Fitting a minibinder to ribosome recycling factor

An arginine reaches out from a helix of ribosome recycling factor, offering a positive charge, hydrogen-bond donors and a long stem to lean against. It sits toward one end of a mostly helical, highly charged site. Our target is the version of this protein from endosymbiont GvMRE of Glomus versiforme, and the binder is a two-helix design of 69 residues.

Target sequence: MTEWAEKIEKLMEEDLNRLETNLRKVRSNQISLETIEELTVEQQGKKQKIEQLATLKINPDRQLVVHVFEPKKIQVINKAILESELGYQQVKMEKDEICFSLPPMTGETRQQLIKNVGKKIEQGKIDLRASRQKVLKEIDNLMKKKELSKNEQKLAEKEIEKVNEKYLKKIQELQKKKEKELTL

Starting binder: SKEKEKTRKELEKKLKELRKQHEKNFKELDKLEKQGMSIKQLKKVEEKQNKKMEKLYEQIGELFKKLDQ

Folding the sequences together gives this model.
């Protein structure tokens, strides 16, 4: 792997990670403990992830159970989950425990979420194009300075194309995976 | 139920069609941009692509409605 291939791969990995983060924000039809654990709560200027403040599990009734370490923080945690727009509804609240249900999505809601996934995927592909153009411009500048041979340019462009196709395939697999989640 | 499983298979086929159309649309815009098409012309092509995509989304929505029954 040449220096150019490593450079473009680093940029495109950052683009892919950003897309994955954005896709996790799209509501799912199934309970995801990891998605809730990553939510942040800000209180008195201090930010903490819910995983630092509670333990999470799924009970036999397929409800999200949140056991809060500090009962005084239960309302702030409850508010963060409800405001996340992931579709959870509070079923009950006790001193140190909140239960949520995730009601089934309507077909209209699922169709809209599939459309939103498509928009995020399109933006991810646009980000890949921007990363590729950035590296190609750098190669062009080195050619103008006569600091890169024509053979080196051809090799670099070939490797950049291979990496680009690799990441376009990865984006398509993310789309397929998220769409499957929304059909379940 | 057997009816719902048939509908889920049909839905998977439509989602695959959707992904293929997304890829086709992206390649078309990329090719036209490399050929020097203006931003205004590219927007016109994109709007036409989006109209075709709406038909696919409508079909997917109908299949989801069947699953809700």
């Amino acid at each position: 792997m040449t220096e150019w291939a490593e450079k473009i791969e680093k940029l495109m990995e950052e683009d892919l990670n950003r897309l994955e983060t954005n896709l996790r924000k799209v509501r799912s039809n199934q309970i995801s403990l990891e998605t809730i654990e990553e939510l942040t709560v800000e209180q008195q200027g201090k930010k903490q992830k819910i995983e630092q403040l509670a333990t999470l599990k799924i009970n036999p009734d397929r409800q999200l159970v949140v056991h809060v370490f500090e009962p005084k923080k239960i309302q702030v945690i409850n508010k963060a989950i409800l405001e996340s727009e992931l579709g959870y509804q509070q079923v009950k609240m006790e001193k140190d425990e909140i239960c949520f249900s995730l009601p089934p999505m309507t077909g209209e809601t699922r169709q809209q979420l599939i459309k939103n996934v498509g928009k995020k995927i399109e933006q991810g592909k646009i980000d890949l194009r921007a990363s590729r153009q950035k590296v190609l411009k750098e190669i062009d500048n080195l050619m103008k300075k006569k600091e890169l041979s024509k053979n080196e340019q051809k090799l670099a462009e070939k490797e950049i194309e291979k990496v680009n196709e690799k990441y376009l395939k990865k984006i398509q697999e993310l789309q397929k995976k998220k769409e499957k989640e929304l059909t379940l | 139920s057997k009816e719902k499983e048939k509908t889920r298979k049909e839905l998977e086929k439509k989602l695959k069609e959707l992904r293929k159309q997304h890829e086709k649309n992206f390649k078309e815009l990329d090719k036209l941009e490399k050929q020097g098409m203006s931003i205004k012309q590219l927007k016109k092509v994109e709007e036409k692509q989006n109209k075709k995509m709406e038909k696919l989304y409508e079909q997917i929505g109908e299949l989801f409605k069947k699953l809700d029954q």

Every structure and every verdict on binding here comes from computation, not experiment. Each trial alters the parent sequence, meaning the best design so far, and is compared with it. Residues numbered above 100 always belong to the target, including that arginine, Arg129.

The first trial puts glutamine in place of Arg8 and leucine in place of Arg19 on the binder's first helix, and predicted affinity falls. Position 8 has no steady contact either way. Leu19 still rests against the target's Gln175 and Lys176 but cannot keep arginine's salt bridge to Glu179, a plausible cost, though the swaps are not separated.

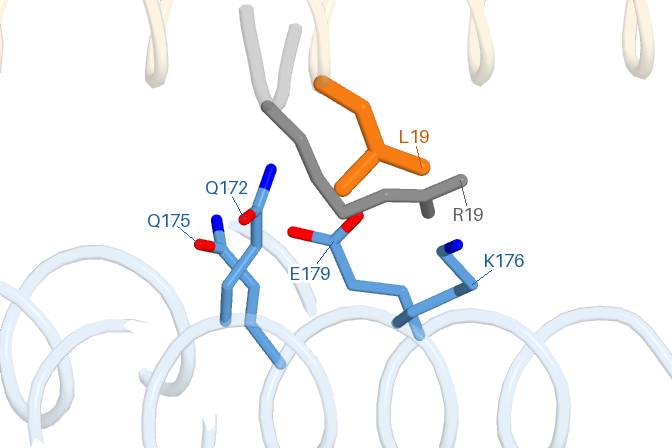
Leucine in place of Arg19 near target Gln175, Lys176 and Glu179, with the old side chain gray, the new one orange and target residues blue. In every panel, a dashed line is a polar contact in that particular model; the text goes by what most predictions agree on, which may be fewer bonds.

Glutamine in place of Phe26, further along that helix, is predicted to improve binding. The ring lay against the target's Lys125, Arg129 and Leu168. Glutamine keeps the Lys125 contact and hydrogen bonds to Arg129, while binder Ile39 settles against Arg129, Ala130 and Gln133. A polar partner seems to suit the arginine, and this design becomes the parent sequence.

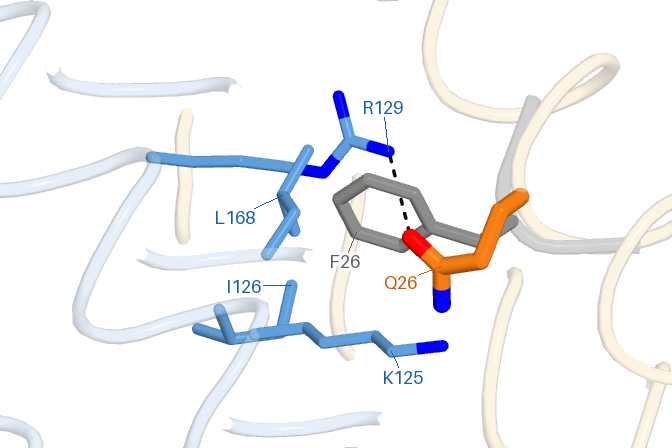
Glutamine in place of Phe26, with target Lys125, Ile126, Arg129 and Leu168.

With phenylalanine in place of Leu42 and arginine in place of Glu54, both on the second helix, predicted binding is much weaker. Leu42 only grazed Ile126 and Arg129, and the ring finds no steady contact. Arg54 gives up a salt bridge to the target's Lys115, which may repel it. Ile39 also loses its hold on Arg129 and Ala130.

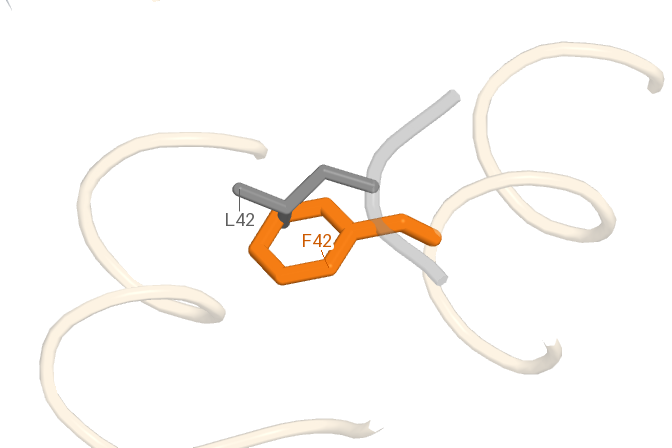
Phenylalanine in place of Leu42, with the old binder laid onto the new pose and no target residue close enough to draw.

Glutamine in place of Glu12 leaves predicted affinity about the same. This first-helix position goes from no steady contact to brushing Thr183, so its charge appears to matter little. The parent sequence stays.

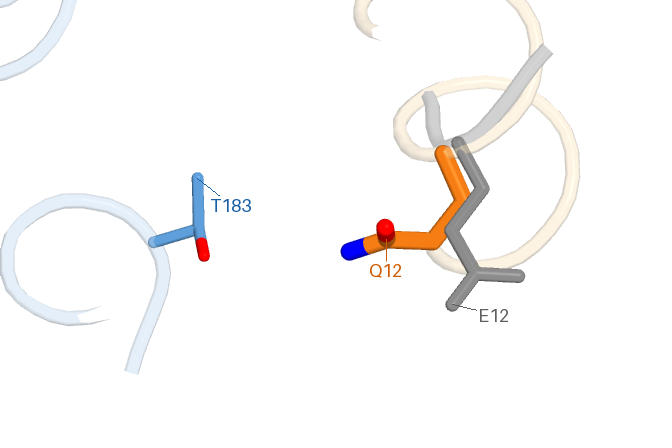
Glutamine in place of Glu12 beside target Thr183.

Next comes methionine in place of Glu33, and predicted affinity decreases sharply. The glutamate, late in the first helix, formed salt bridges with the target's Arg129 and Arg132 and a hydrogen bond with Gln133. Methionine lies against Arg129 and Gln133 but supplies neither interaction, and binder residues 26 and 39 lose contacts with Arg129. Nonpolar contact seems a poor substitute for charge here.

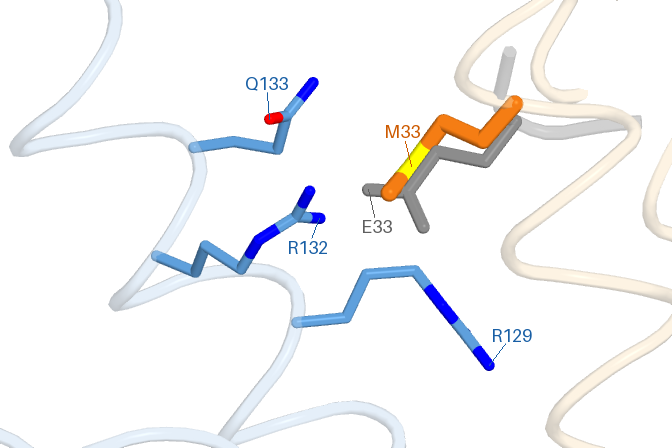
Methionine in place of Glu33, with target Arg129, Arg132 and Gln133.

A trial combining glutamate in place of Leu18, lysine in place of Arg19 and Glu46, and isoleucine in place of Phe64 ranks far lower. Previously, Leu18 skimmed Ile114 and Glu179, Arg19 paired with Glu179, Glu46 sat by the like-charged Glu122, and Phe64 covered the patch around Ile114. The variant has no reliable modelled placement, so its contacts cannot tell us what is responsible.

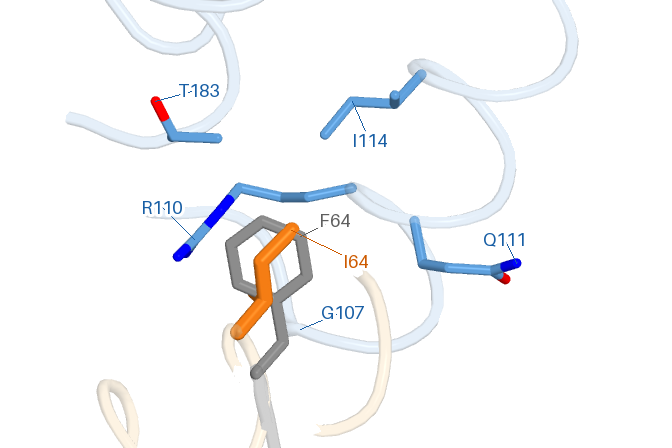
Isoleucine in place of Phe64, with target Gly107, Arg110, Gln111, Ile114 and Thr183.

Arginine in place of Glu23, leucine in place of Glu58, and tryptophan in place of both Leu29 and Phe64 are together predicted to impair binding. Positions 23 and 58 stay at the fringe. Trp29 spreads over the target's Glu122, Lys125, Ile126 and Arg129, and Trp64 extends the old ring's reach to Leu182. However, binder Gln26 loses a hydrogen bond to Arg129, and Lys43 loses its bond to Gln123. The added bulk may be displacing useful polar contacts.

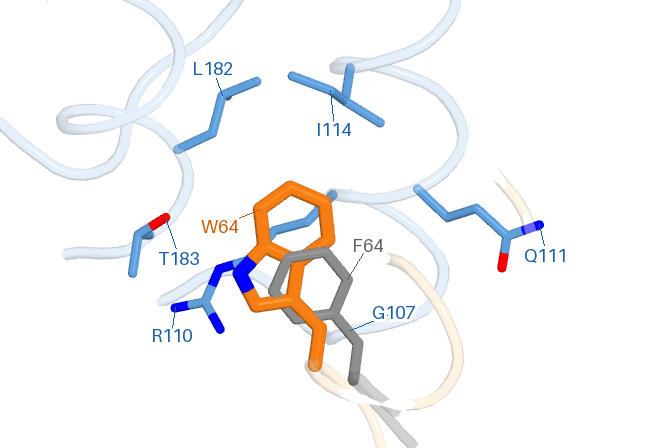
Tryptophan in place of Phe64, with target Gly107, Arg110, Gln111, Ile114, Leu182 and Thr183.

With methionine in place of His22 and asparagine in place of Gln26, predicted affinity rises. Histidine hydrogen bonded to the target's Glu122, whereas methionine nestles against Gly118, Ile121, Glu122 and Gln175. Glycine has no side chain, which probably leaves room for a flexible, oily neighbor. The shorter Asn26 preserves the hydrogen bonding to Arg129, although Ile39's packing is lost. Neither swap can take sole credit, and both enter the parent sequence.

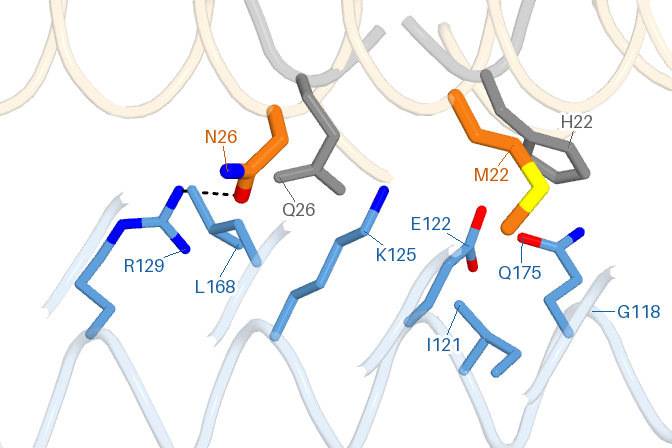
Methionine in place of His22 and asparagine in place of Gln26, with target Gly118, Ile121, Glu122, Lys125, Arg129 and Gln175.

Aspartate in place of Glu58 makes no real difference to predicted binding and is not kept. Either acid, on the second helix, only skims the target's Gln111.

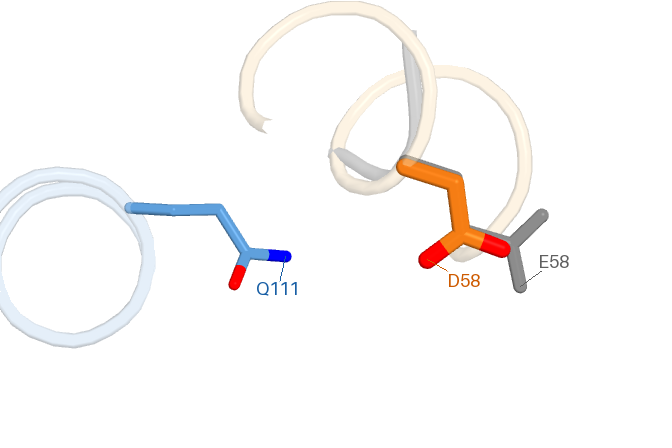
Aspartate in place of Glu58 beside target Gln111.

The next trial has glutamine in place of Arg8 and Asn50, lysine in place of Glu23, and glutamate in place of Gln41, and predicted binding is stronger. Gln8 brushes Thr183, Lys23 stays loosely near Gln172, and position 41 still has no steady contact. The longer Gln50 rests against Glu122, which asparagine hardly reached, and Ile39 regains Arg129, Ala130 and Gln133. That closer fit may explain the gain, though no swap is isolated. All four join the parent sequence.

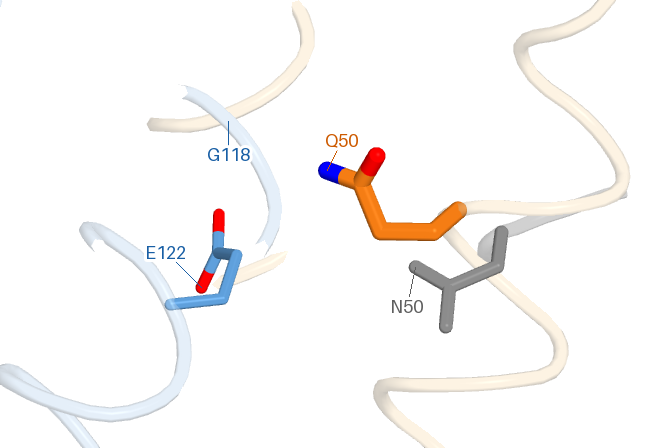
Glutamine in place of Asn50, with target Gly118 and Glu122.

Lysine in place of Leu11 and Glu54, glutamate in place of Asp30, and serine in place of Asp68 send predicted affinity steeply down. Lys11 still meets Thr183, but the other swaps break salt bridges to the target: Asp30 with Arg129, Glu54 with Lys115, and Asp68 with Arg110. Asp68's hydrogen bond to the Gly107 backbone goes too. Glu30 keeps its charge yet scarcely meets Arg129, suggesting that length matters as well.

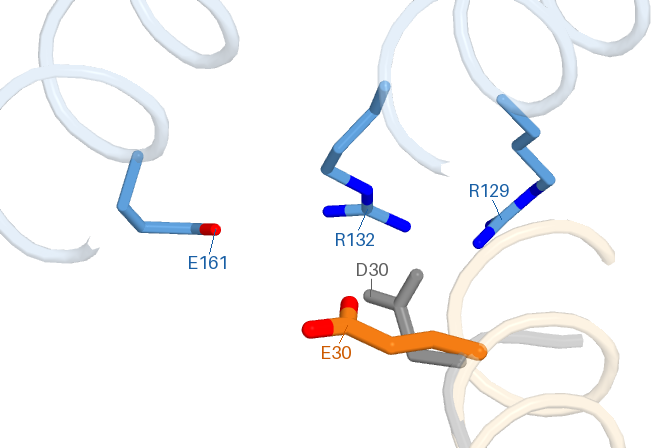
Glutamate in place of Asp30, with target Arg129, Arg132 and Glu161.

With valine in place of Glu33, the design ranks lower. The short side chain only grazes Arg129 and Gln133, losing glutamate's salt bridges and hydrogen bond, and binder Asn26 and Ile39 again lose contacts with Arg129. As with methionine, the missing charge is the likely cause, though the contacts do not explain why valine costs less.

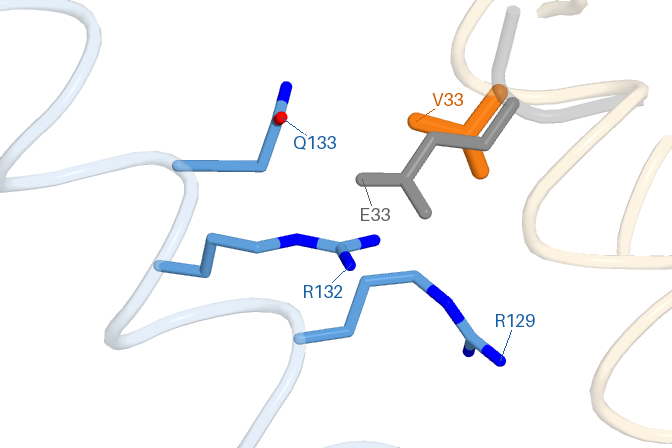
Valine in place of Glu33, with target Arg129, Arg132 and Gln133.

Methionine in place of Leu18, together with tyrosine in place of Glu33, is predicted to impair binding severely. Met18 sits more firmly on the target's Ile114 than leucine did, but Tyr33 only leans on Gln133 and pairs with neither arginine. The earlier single swaps make position 33 the likelier source of the drop.

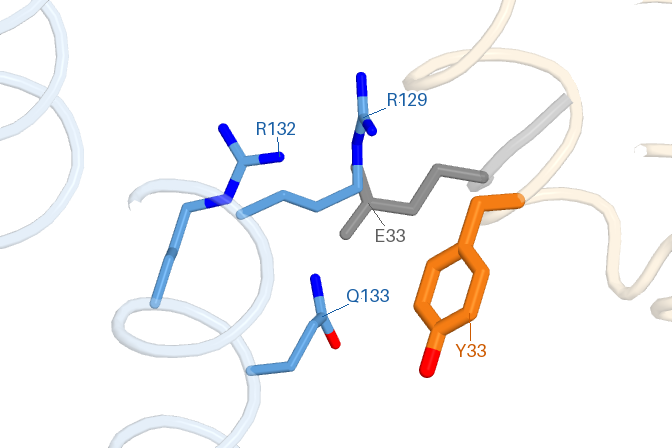
Tyrosine in place of Glu33, with target Arg129, Arg132 and Gln133.

Methionine in place of Phe64 leaves predicted affinity essentially unchanged. Near the end of the second helix, it covers the same target residues as the ring: Gly107, Arg110, Gln111, Ile114 and Thr183. This patch apparently accepts a sizable nonpolar group without needing an aromatic one. The parent sequence keeps Phe64.

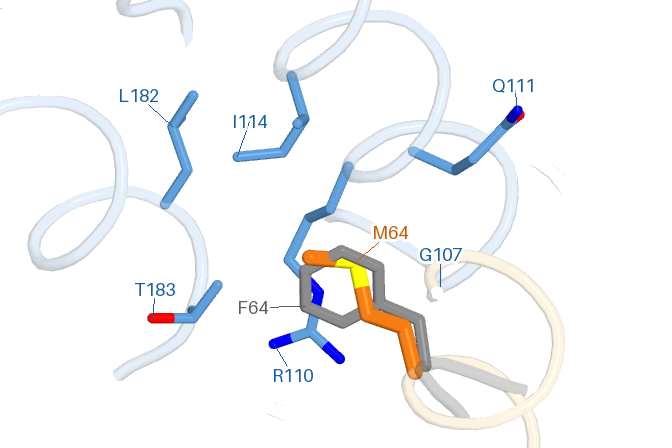
Methionine in place of Phe64, with target Gly107, Arg110, Gln111, Ile114, Leu182 and Thr183.

Asparagine in place of Glu58 ranks level with the parent sequence and is set aside. It turns a glancing contact with Gln111 into a hydrogen bond, but at the interface's edge such a bond may gain little over bonding to water.

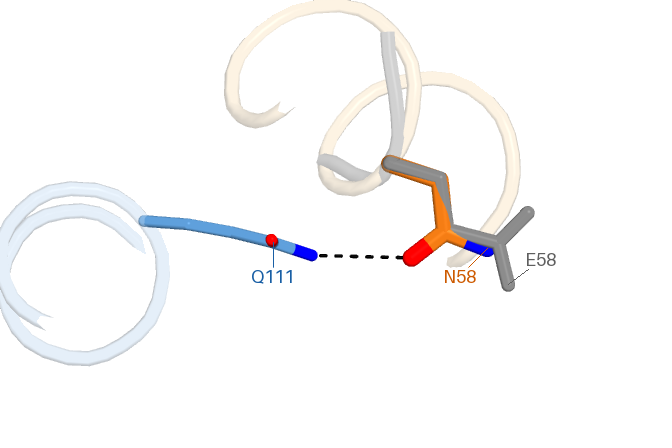
Asparagine in place of Glu58 beside target Gln111.

With glutamate in place of Arg19, proline in place of Asp30, methionine in place of Glu46 and histidine in place of Tyr57, predicted affinity decreases greatly. The binder also takes a different pose. Glu19 pairs with Lys134 where arginine held Glu179, Pro30 loses the Arg129 salt bridge, and Met46 leaves Glu122 to graze the target's Lys25. Tyr57 lay on Ile114 and Lys115, while histidine lands by Gln123, Ile126 and Asp127. Charge reversal and a helix-disrupting proline could both contribute.

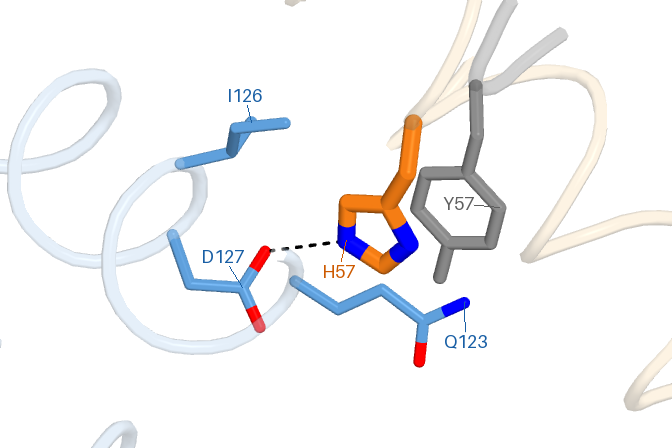
Histidine in place of Tyr57, with the old binder laid onto the new pose and target Gln123, Ile126 and Asp127 drawn.

The best design overall carries Gln8, Met22, Lys23, Asn26, Glu41 and Gln50. It ranks far higher than the starting binder, and its interface is predicted with confidence.

Final binder: SKEKEKTQKELEKKLKELRKQMKKNNKELDKLEKQGMSIKELKKVEEKQQKKMEKLYEQIGELFKKLDQ

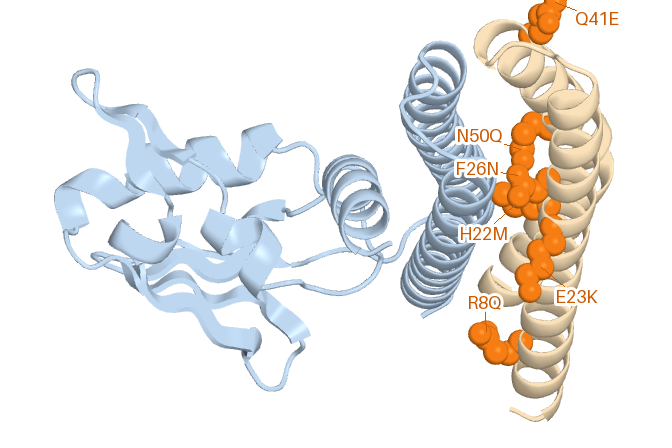
The whole final complex, with the target pale blue, the binder pale orange and side chains that differ from the start as orange spheres.

The predictions favor a binder that meets the target's Arg129 with polar and acidic side chains. The clearest evidence supports glutamate at binder position 33, which also reaches Arg132 and Gln133, and an amide at 26, with Asp30 and Ile39 alongside. With support only from combined swaps, they favor Arg19 opposite Glu179, Glu54 opposite Lys115, Asp68 opposite Arg110, Met22 over Gly118 and Gln50 against Glu122.

Leu11, Leu15, Tyr57 and phenylalanine or methionine at 64 supply the modelled packing around the target's Ile114 and Thr183, while positions 12 and 58 tolerate modest polar changes. The predictions argue against uncharged replacements for Glu33 and, more tentatively, against reversing paired charges or adding bulk at the expense of hydrogen bonds to Arg129.